The target is a four helix bundle protein from Polyangium.

Target sequence: MAGDAAGVAEQIERKDSDLARQLRRAMHSVALNTAEGAGNVAGHKRQRYQSALGSACEVLACIQVAQAMRYIGGVDARVLERMDHVIATLGRLVYRRTS

Starting binder sequence: EEEEEEEEERELIKIRANRNKILAKLVAKYLRKNEHLDDPGAKKLKKLFDRLREEIKEIKRMQEEAKEKKEEEEE

Folding the sequences together gives this model.
């Protein structure tokens, strides 16, 4: 379970259950597609990482919308830093020119 | 050295484009849901959407310029 991100989802759920569901689904998708990308052959690997990247961006989007709507007060900086790191890492795997 | 930095910058631009597109889609959904609300959160969401629209236009111009430059080199 993604600890701090799951706590954000719980806070959002008190105000908007659809947004919380979308956040939880996106978090689940990141984990699943990253794991499948690591175990796949090159062609399917990029596709899985691309899916994981999209989901990671969706996690951040849900949090940003929740912050704007004031569904949550603040988000632990470590959660945001972790998501930024995940997105940067996945972006490098998806967009990096192969040699 | 400069090649690696330029490639990293192109990667970051693509990541930003993807993030902005996904965020704008969600923001637009929430603006439509909340268009009747006179609410500070809805106002913040509107400002975020306007900023995202400008950033998306900027990235699109950068990508189109890169495409045009590539086509000229293929002559």
């Amino acid at each position: 379970m993604a600890g701090d991100a799951a706590g954000v989802a719980e806070q959002i759920e008190r105000k908007d259950s659809d947004l919380a569901r979308q956040l939880r689904r996106a978090m689940h998708s990141v984990a699943l597609n990253t794991a499948e990308g690591a175990g796949n052959v090159a062609g399917h690997k990029r596709q899985r990482y691309q899916s994981a990247l999209g989901s990671a961006c969706e996690v951040l989007a849900c949090i940003q919308v929740a912050q704007a709507m004031r569904y949550i007060g603040g988000v632990d900086a470590r959660v945001l830093e972790r998501m930024d790191h995940v997105i940067a890492t996945l972006g490098r795997l998806v967009y990096r020119r192969t040699s | 050295e400069e090649e690696e930095e330029e490639e990293e910058e192109r990667e970051l631009i693509k990541i930003r484009a993807n993030r902005n597109k996904i965020l704008a889609k969600l923001v637009a959904k929430y603006l439509r849901k909340n268009e009747h609300l006179d609410d500070p959160g809805a106002k913040k969401l509107k400002k975020l959407f306007d900023r995202l629209r400008e950033e998306i236009k900027e990235i699109k111009r950068m990508q189109e310029e890169a495409k045009e430059k590539k086509e000229e080199e293929e002559e």

All structures and effects on binding described here were predicted by computation, and none was measured.

The first mutant had aspartate in place of Lys14 and methionine in place of Leu26, both in the binder's first helix. Lys14 had rested against the target's Tyr95, and Leu26 against its Ala61, Cys62 and Val65. Predicted affinity was lower than for the starting design. No reliable binding mode emerged. Aspartate lacks the long carbon stretch that lysine can lay on an aromatic ring, and methionine reaches farther than leucine, so either could have disturbed the fit.

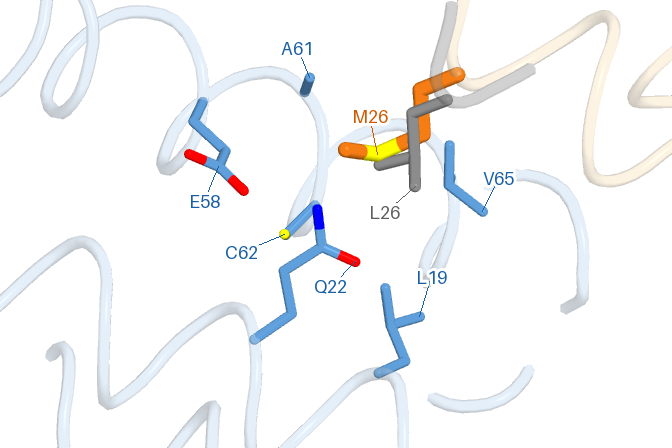
Methionine in place of Leu26 near the target's Ala61, Cys62 and Val65, with the old side chain gray, the new one orange and target residues blue. Here and below, any dashes link polar atoms that lie close in one sampled model; only those that persist from model to model count as bonds in the text.

Next came leucine in place of Tyr30, in the first helix, and glutamate in place of Pro40, in the second. Tyr30 had hydrogen-bonded to the target's Asp16 and lain against Leu19 and Val65, while Pro40 only grazed its Arg70. The pair was predicted to be very harmful, and the binder could not be placed with confidence. Leucine cannot make that hydrogen bond, a plausible cause, though losing the proline may also have mattered.

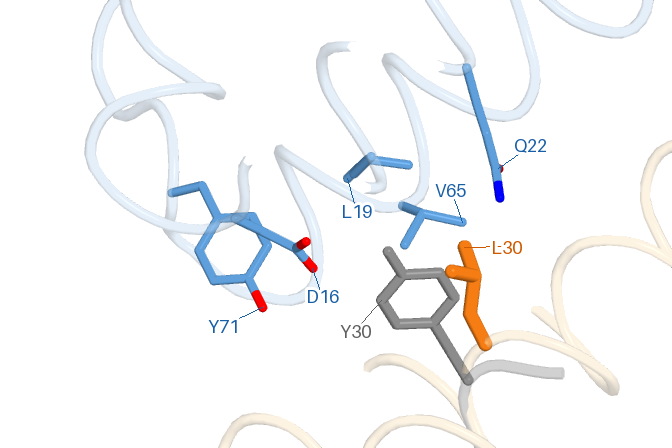
Leucine in place of Tyr30, with the target's Asp16, Leu19 and Val65.

A single change put arginine in place of Lys25, a first-helix residue with no lasting target contact. It was predicted to be harmless, without being helpful. Arginine kept the positive charge and likewise found no steady partner, so the starting design remained the best design so far.

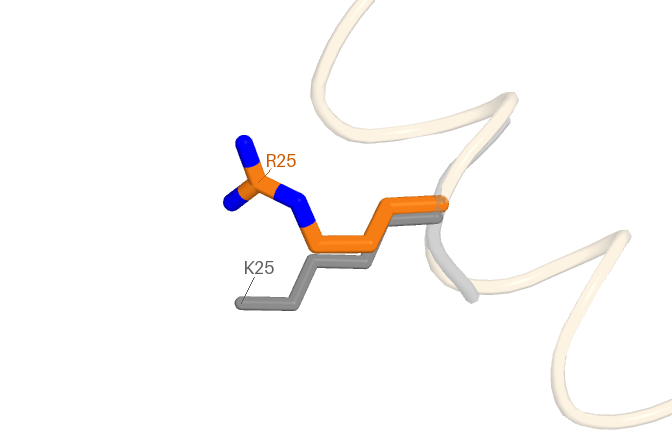
Arginine in place of Lys25, with no target residue near enough to be drawn.

Another mutant had glutamine in place of Tyr30, the binder's contact with the target's Asp16, Leu19 and Val65. Predicted affinity was about the same, and the change was not kept. Glutamine hydrogen-bonded to the target's Asp16 and Tyr71 and still touched Val65, though not Leu19. Elsewhere, the binder's Arg10 came near the like-charged Arg97 of the target. The ring at position 30 thus seemed dispensable when its replacement could still reach polar partners.

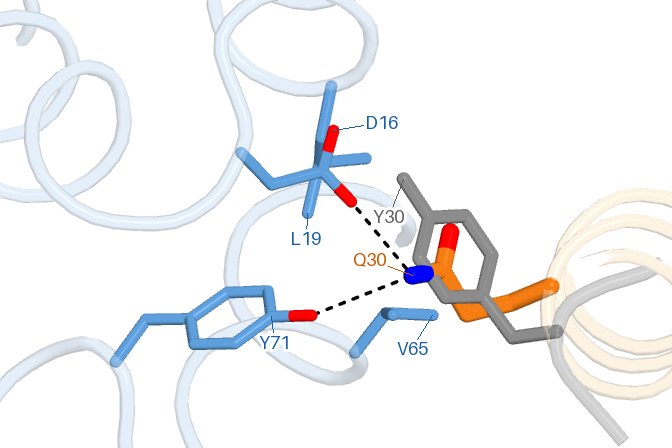
Glutamine in place of Tyr30, with the target's Asp16, Val65 and Tyr71.

Phenylalanine in place of Leu26 was then paired with methionine in place of Leu45, in the second helix. Both leucines had touched the target's Val65, with Leu26 also meeting Ala61 and Cys62, and Leu45 meeting Met69. Predicted affinity was far lower. The complex had no trustworthy arrangement. A rigid ring may have been too large to sit so close to the target helix, but its effect could not be separated from the methionine's.

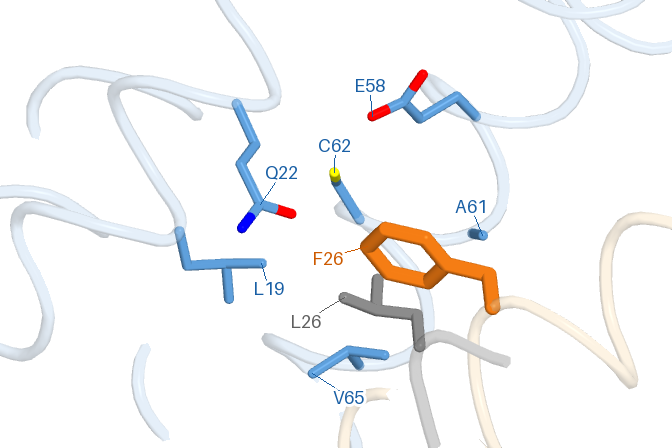
Phenylalanine in place of Leu26, facing the target's Ala61, Cys62 and Val65.

Valine in place of Ile22 shortened a first-helix side chain that had covered the target's Gly54, Cys57 and Glu58. This left predicted affinity essentially unchanged, and isoleucine stayed. Valine lost Gly54 but held Cys57 and Glu58, which suggested that the extra methyl group contributed little.

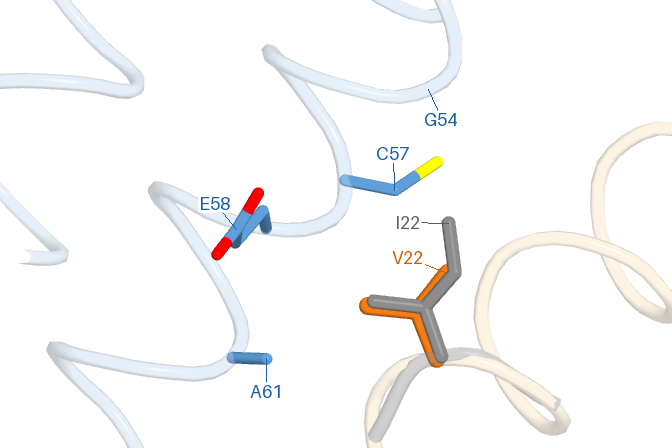
Valine in place of Ile22, beside the target's Gly54, Cys57 and Glu58.

The following mutant had aspartate in place of Ile15 and phenylalanine in place of Lys33, both on the first helix. Ile15 had nestled against the target's Gly91 and Tyr95, and Lys33 had formed a salt bridge with its Asp18. Together they were predicted to be severely harmful. No dependable complex was modelled. Burying a charge against a nonpolar surface is costly, and phenylalanine cannot form a salt bridge, so both changes were suspects.

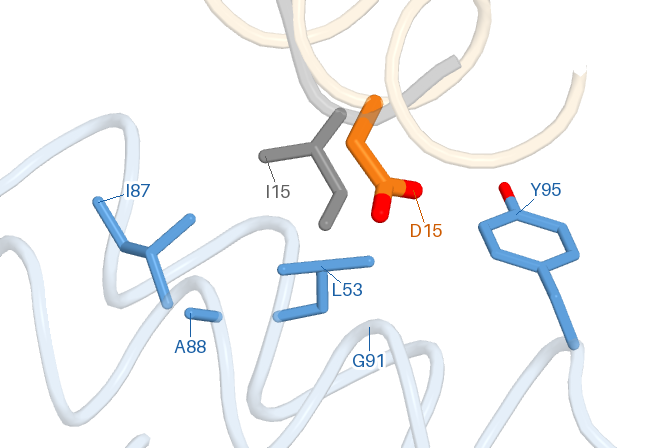
Aspartate in place of Ile15, near the target's Gly91 and Tyr95.

Glycine in place of Asn18 came with asparagine in place of Leu23, midway along the first helix. The binder's Asn18 had only brushed the target's Leu53, Gly54, Cys57 and Tyr95, whereas Leu23 had sat against Ala61 and Gln64. Predicted affinity was much lower, and the binder's position became uncertain. Glycine tends to loosen a helix, and asparagine gives up leucine's hydrophobic surface. Either might account for the loss.

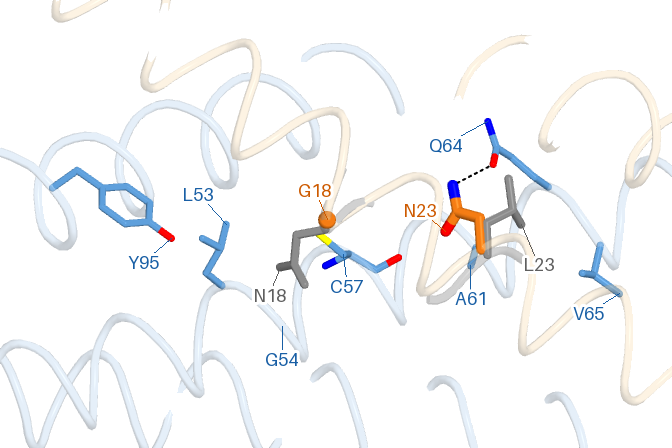
Glycine in place of Asn18 and asparagine in place of Leu23, with target residues including Cys57, Ala61 and Gln64.

Aspartate in place of Glu11, early in the first helix, was combined with serine in place of Asp39, in the connecting loop. Glu11 had leaned on the target's Tyr95 and Arg96, and Asp39 had no regular partner. These changes were predicted to be neutral and were set aside. The shorter acid reached only Tyr95, and the serine stayed clear of the target. Glutamate's contact with Arg96 was apparently worth little.

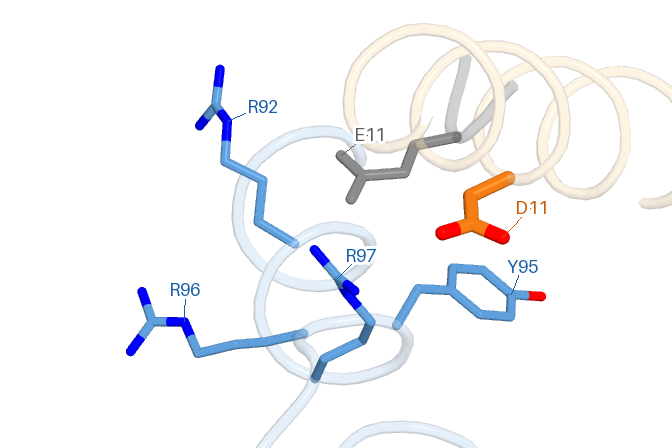
Aspartate in place of Glu11, with the target's Tyr95 and Arg96.

The next mutant had lysine in place of Arg19 and valine in place of Leu26. From the first helix, Arg19 had touched the target's Cys57 and Ile87 and formed a salt bridge with Asp84, while Leu26 had met Ala61, Cys62 and Val65. Predicted affinity was higher, and this became the best design so far. Lys19 kept Cys57 and Ile87 without the salt bridge, and Val26 touched only Ala61. The binder's Lys29 gained the target's Asp18 and Gln22, its Leu23 moved from Gln64 to Cys57, and its Tyr30 traded Asp16 for hydrogen bonds to Asp18 and Gln22. A smaller residue at position 26 may have let the helix settle differently, consistent with the methionine and phenylalanine mutants, but none of these isolated that position.

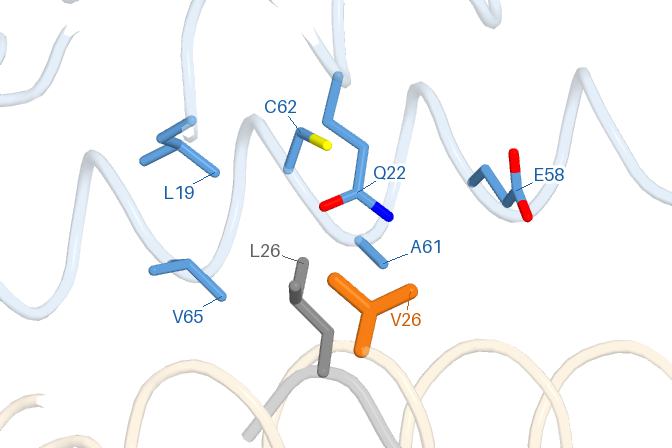
Valine in place of Leu26, opposite the target's Ala61, Cys62 and Val65.

On this new background, arginine in place of Lys25 was tried with methionine in place of Lys70, late in the second helix. Neither lysine had engaged the target consistently. Predicted affinity hardly moved, so neither change was retained. Met70 made no steady contact, and Arg25 now formed a salt bridge with the target's Glu58. Exposed ion pairs compete with water, which may be why this one added so little.

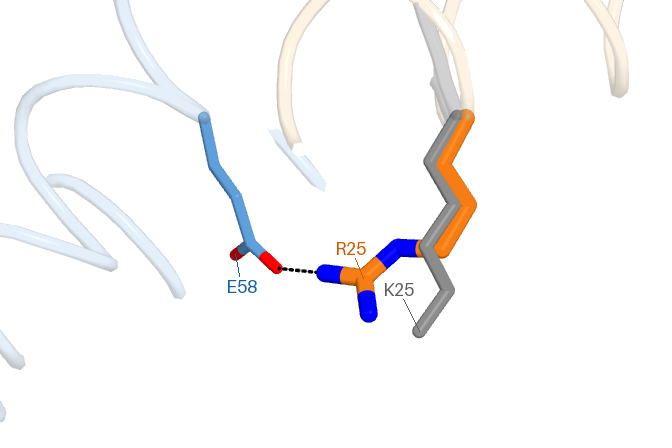
Arginine in place of Lys25, with the target's Glu58.

Alanine in place of both Ile15 and Tyr30 trimmed the first helix at well-separated sites. Ile15 had lain on the target's Gly91 and Tyr95, and Tyr30 on Leu19 and Val65, with hydrogen bonds to Asp18 and Gln22. The mutant's predicted affinity was far lower than that of the best design so far. Ala15 retained only Tyr95, and Ala30 only Val65. The binder's Lys14 and Lys29 also lost their partners, although its Lys33 gained the target's Asp18. Methyl groups probably left too much surface uncovered, but the share of each change was unknown.

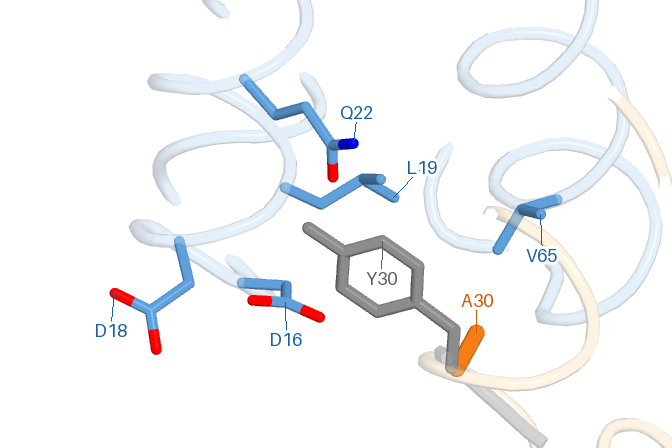
Alanine in place of Tyr30, with the target's Asp18, Leu19, Gln22 and Val65.

Tryptophan in place of Tyr30 and phenylalanine in place of Leu45 enlarged a residue on each helix. Both original side chains had touched the target's Val65, Tyr30 also reaching Asp18, Leu19 and Gln22, and Leu45 reaching Met69. The combination was predicted to be strongly harmful. It gave no credible docked structure, perhaps because the larger rings crowded the space around Val65.

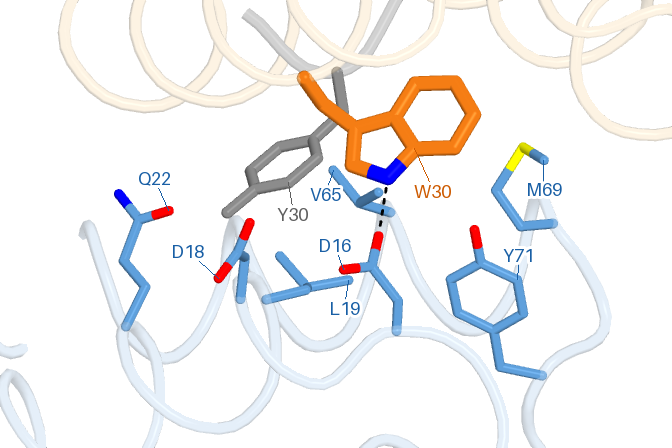
Tryptophan in place of Tyr30, among the target's Leu19, Gln22, Val65 and Met69.

Isoleucine in place of Glu11 altered a first-helix residue that by then touched only the target's Tyr95. This change was predicted to be helpful and joined the best design so far. Ile11 lay against the target's Arg92, Tyr95 and Arg96. The binder's Arg10 gained a hydrogen bond to the Tyr95 backbone, despite approaching the target's positive Arg97. The ring and the arginines' carbon chains evidently offered a surface better suited to a hydrophobic residue than to either acid tried here.

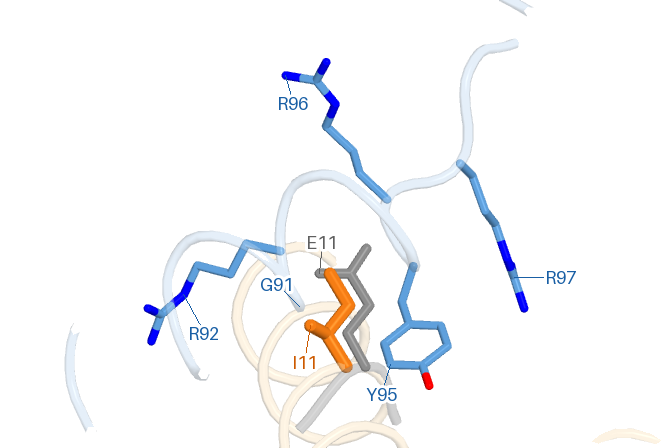
Isoleucine in place of Glu11, with the target's Arg92, Tyr95 and Arg96.

In the second helix, isoleucine in place of Leu48 was paired with alanine in place of Leu52. Leu48 had rested on the target's Gln64, and Leu52 had no persistent target contact. Predicted affinity was higher, and both changes were carried forward. Ile48 only skimmed the target's Gln64 and Ala68, and Ala52 remained out of contact. The binder's Lys19 gained a salt bridge to the target's Asp84 and its Leu23 regained Gln64, while its Ile22 lost Gly54 and its Lys29 and Tyr30 lost Asp18. The new residues' own contacts did not explain the gain, though the binder's helices may have shifted against each other.

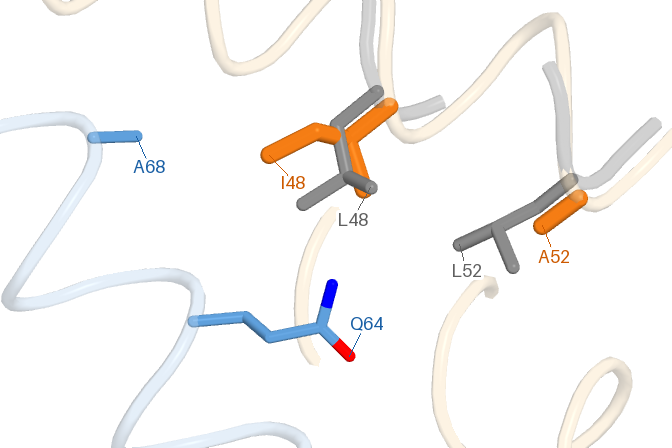
Isoleucine in place of Leu48 and alanine in place of Leu52, with the target's Gln64 and Ala68.

Tyrosine in place of Lys19 came with arginine in place of Lys33, both in the first helix. Lys19 had touched the target's Cys57 and Ile87 and paired with Asp84, and Lys33 had paired with Asp16 and Asp18. Predicted affinity was similar, and the mutant was not adopted. Tyr19 met the target's Cys57 and Leu60 and hydrogen-bonded to Gln64, Arg33 preserved the salt bridges, and the binder's Ile22, Lys29 and Tyr30 recovered the contacts they had just lost. These gains seemed to offset the departure from Asp84 and Ile87.

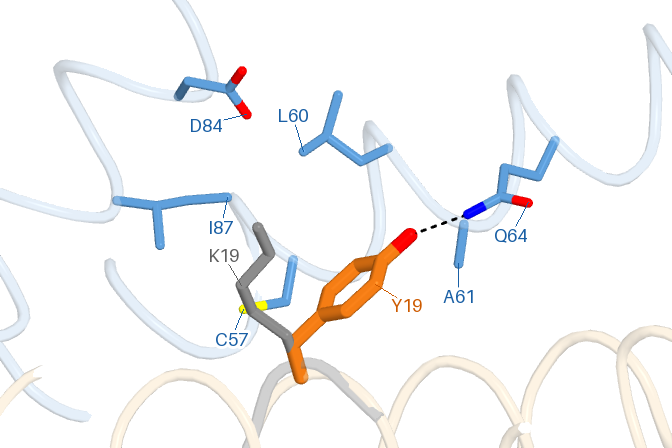
Tyrosine in place of Lys19, with the target's Cys57, Leu60, Gln64, Asp84 and Ile87.

The best design overall therefore carried Ile11, Lys19, Val26, Ile48 and Ala52. Its predicted affinity was far higher than that of the starting design, and its interface was modelled with confidence.

Final binder sequence: EEEEEEEEERILIKIRANKNKILAKVVAKYLRKNEHLDDPGAKKLKKIFDRAREEIKEIKRMQEEAKEKKEEEEE

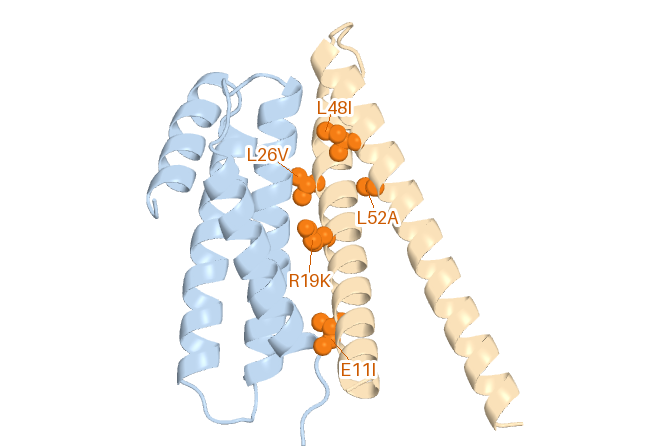
The whole final complex, with the target pale blue, the binder pale orange and side chains that differ from the start as orange spheres.

The predictions favored a binder whose first helix carried most of the interface, with hydrophobic side chains of moderate size: isoleucine at positions 11 and 15 around the target's Tyr95, isoleucine or valine at 22 by its Cys57, and leucine at 23 and valine at 26 by its Ala61. Position 30 suited a residue that could both touch the target's Val65 and form hydrogen bonds, as tyrosine and glutamine did. Lysine or arginine at 33 matched the target's Asp16 and Asp18, while position 19 accepted lysine, arginine or tyrosine. In the second helix, Leu45 covered the target's Val65, Ala68 and Met69, and Ile48 with Ala52 was preferred to the original leucines.

The changes to avoid, all judged from paired mutants, were longer or bulkier residues at binder positions 26 and 45, leucine, alanine or tryptophan at 30, aspartate at 14 or 15, alanine at 15, glycine at 18, asparagine at 23 and phenylalanine at 33. Of all the changes made alone, only the hydrophobic one at position 11 gave a higher predicted affinity.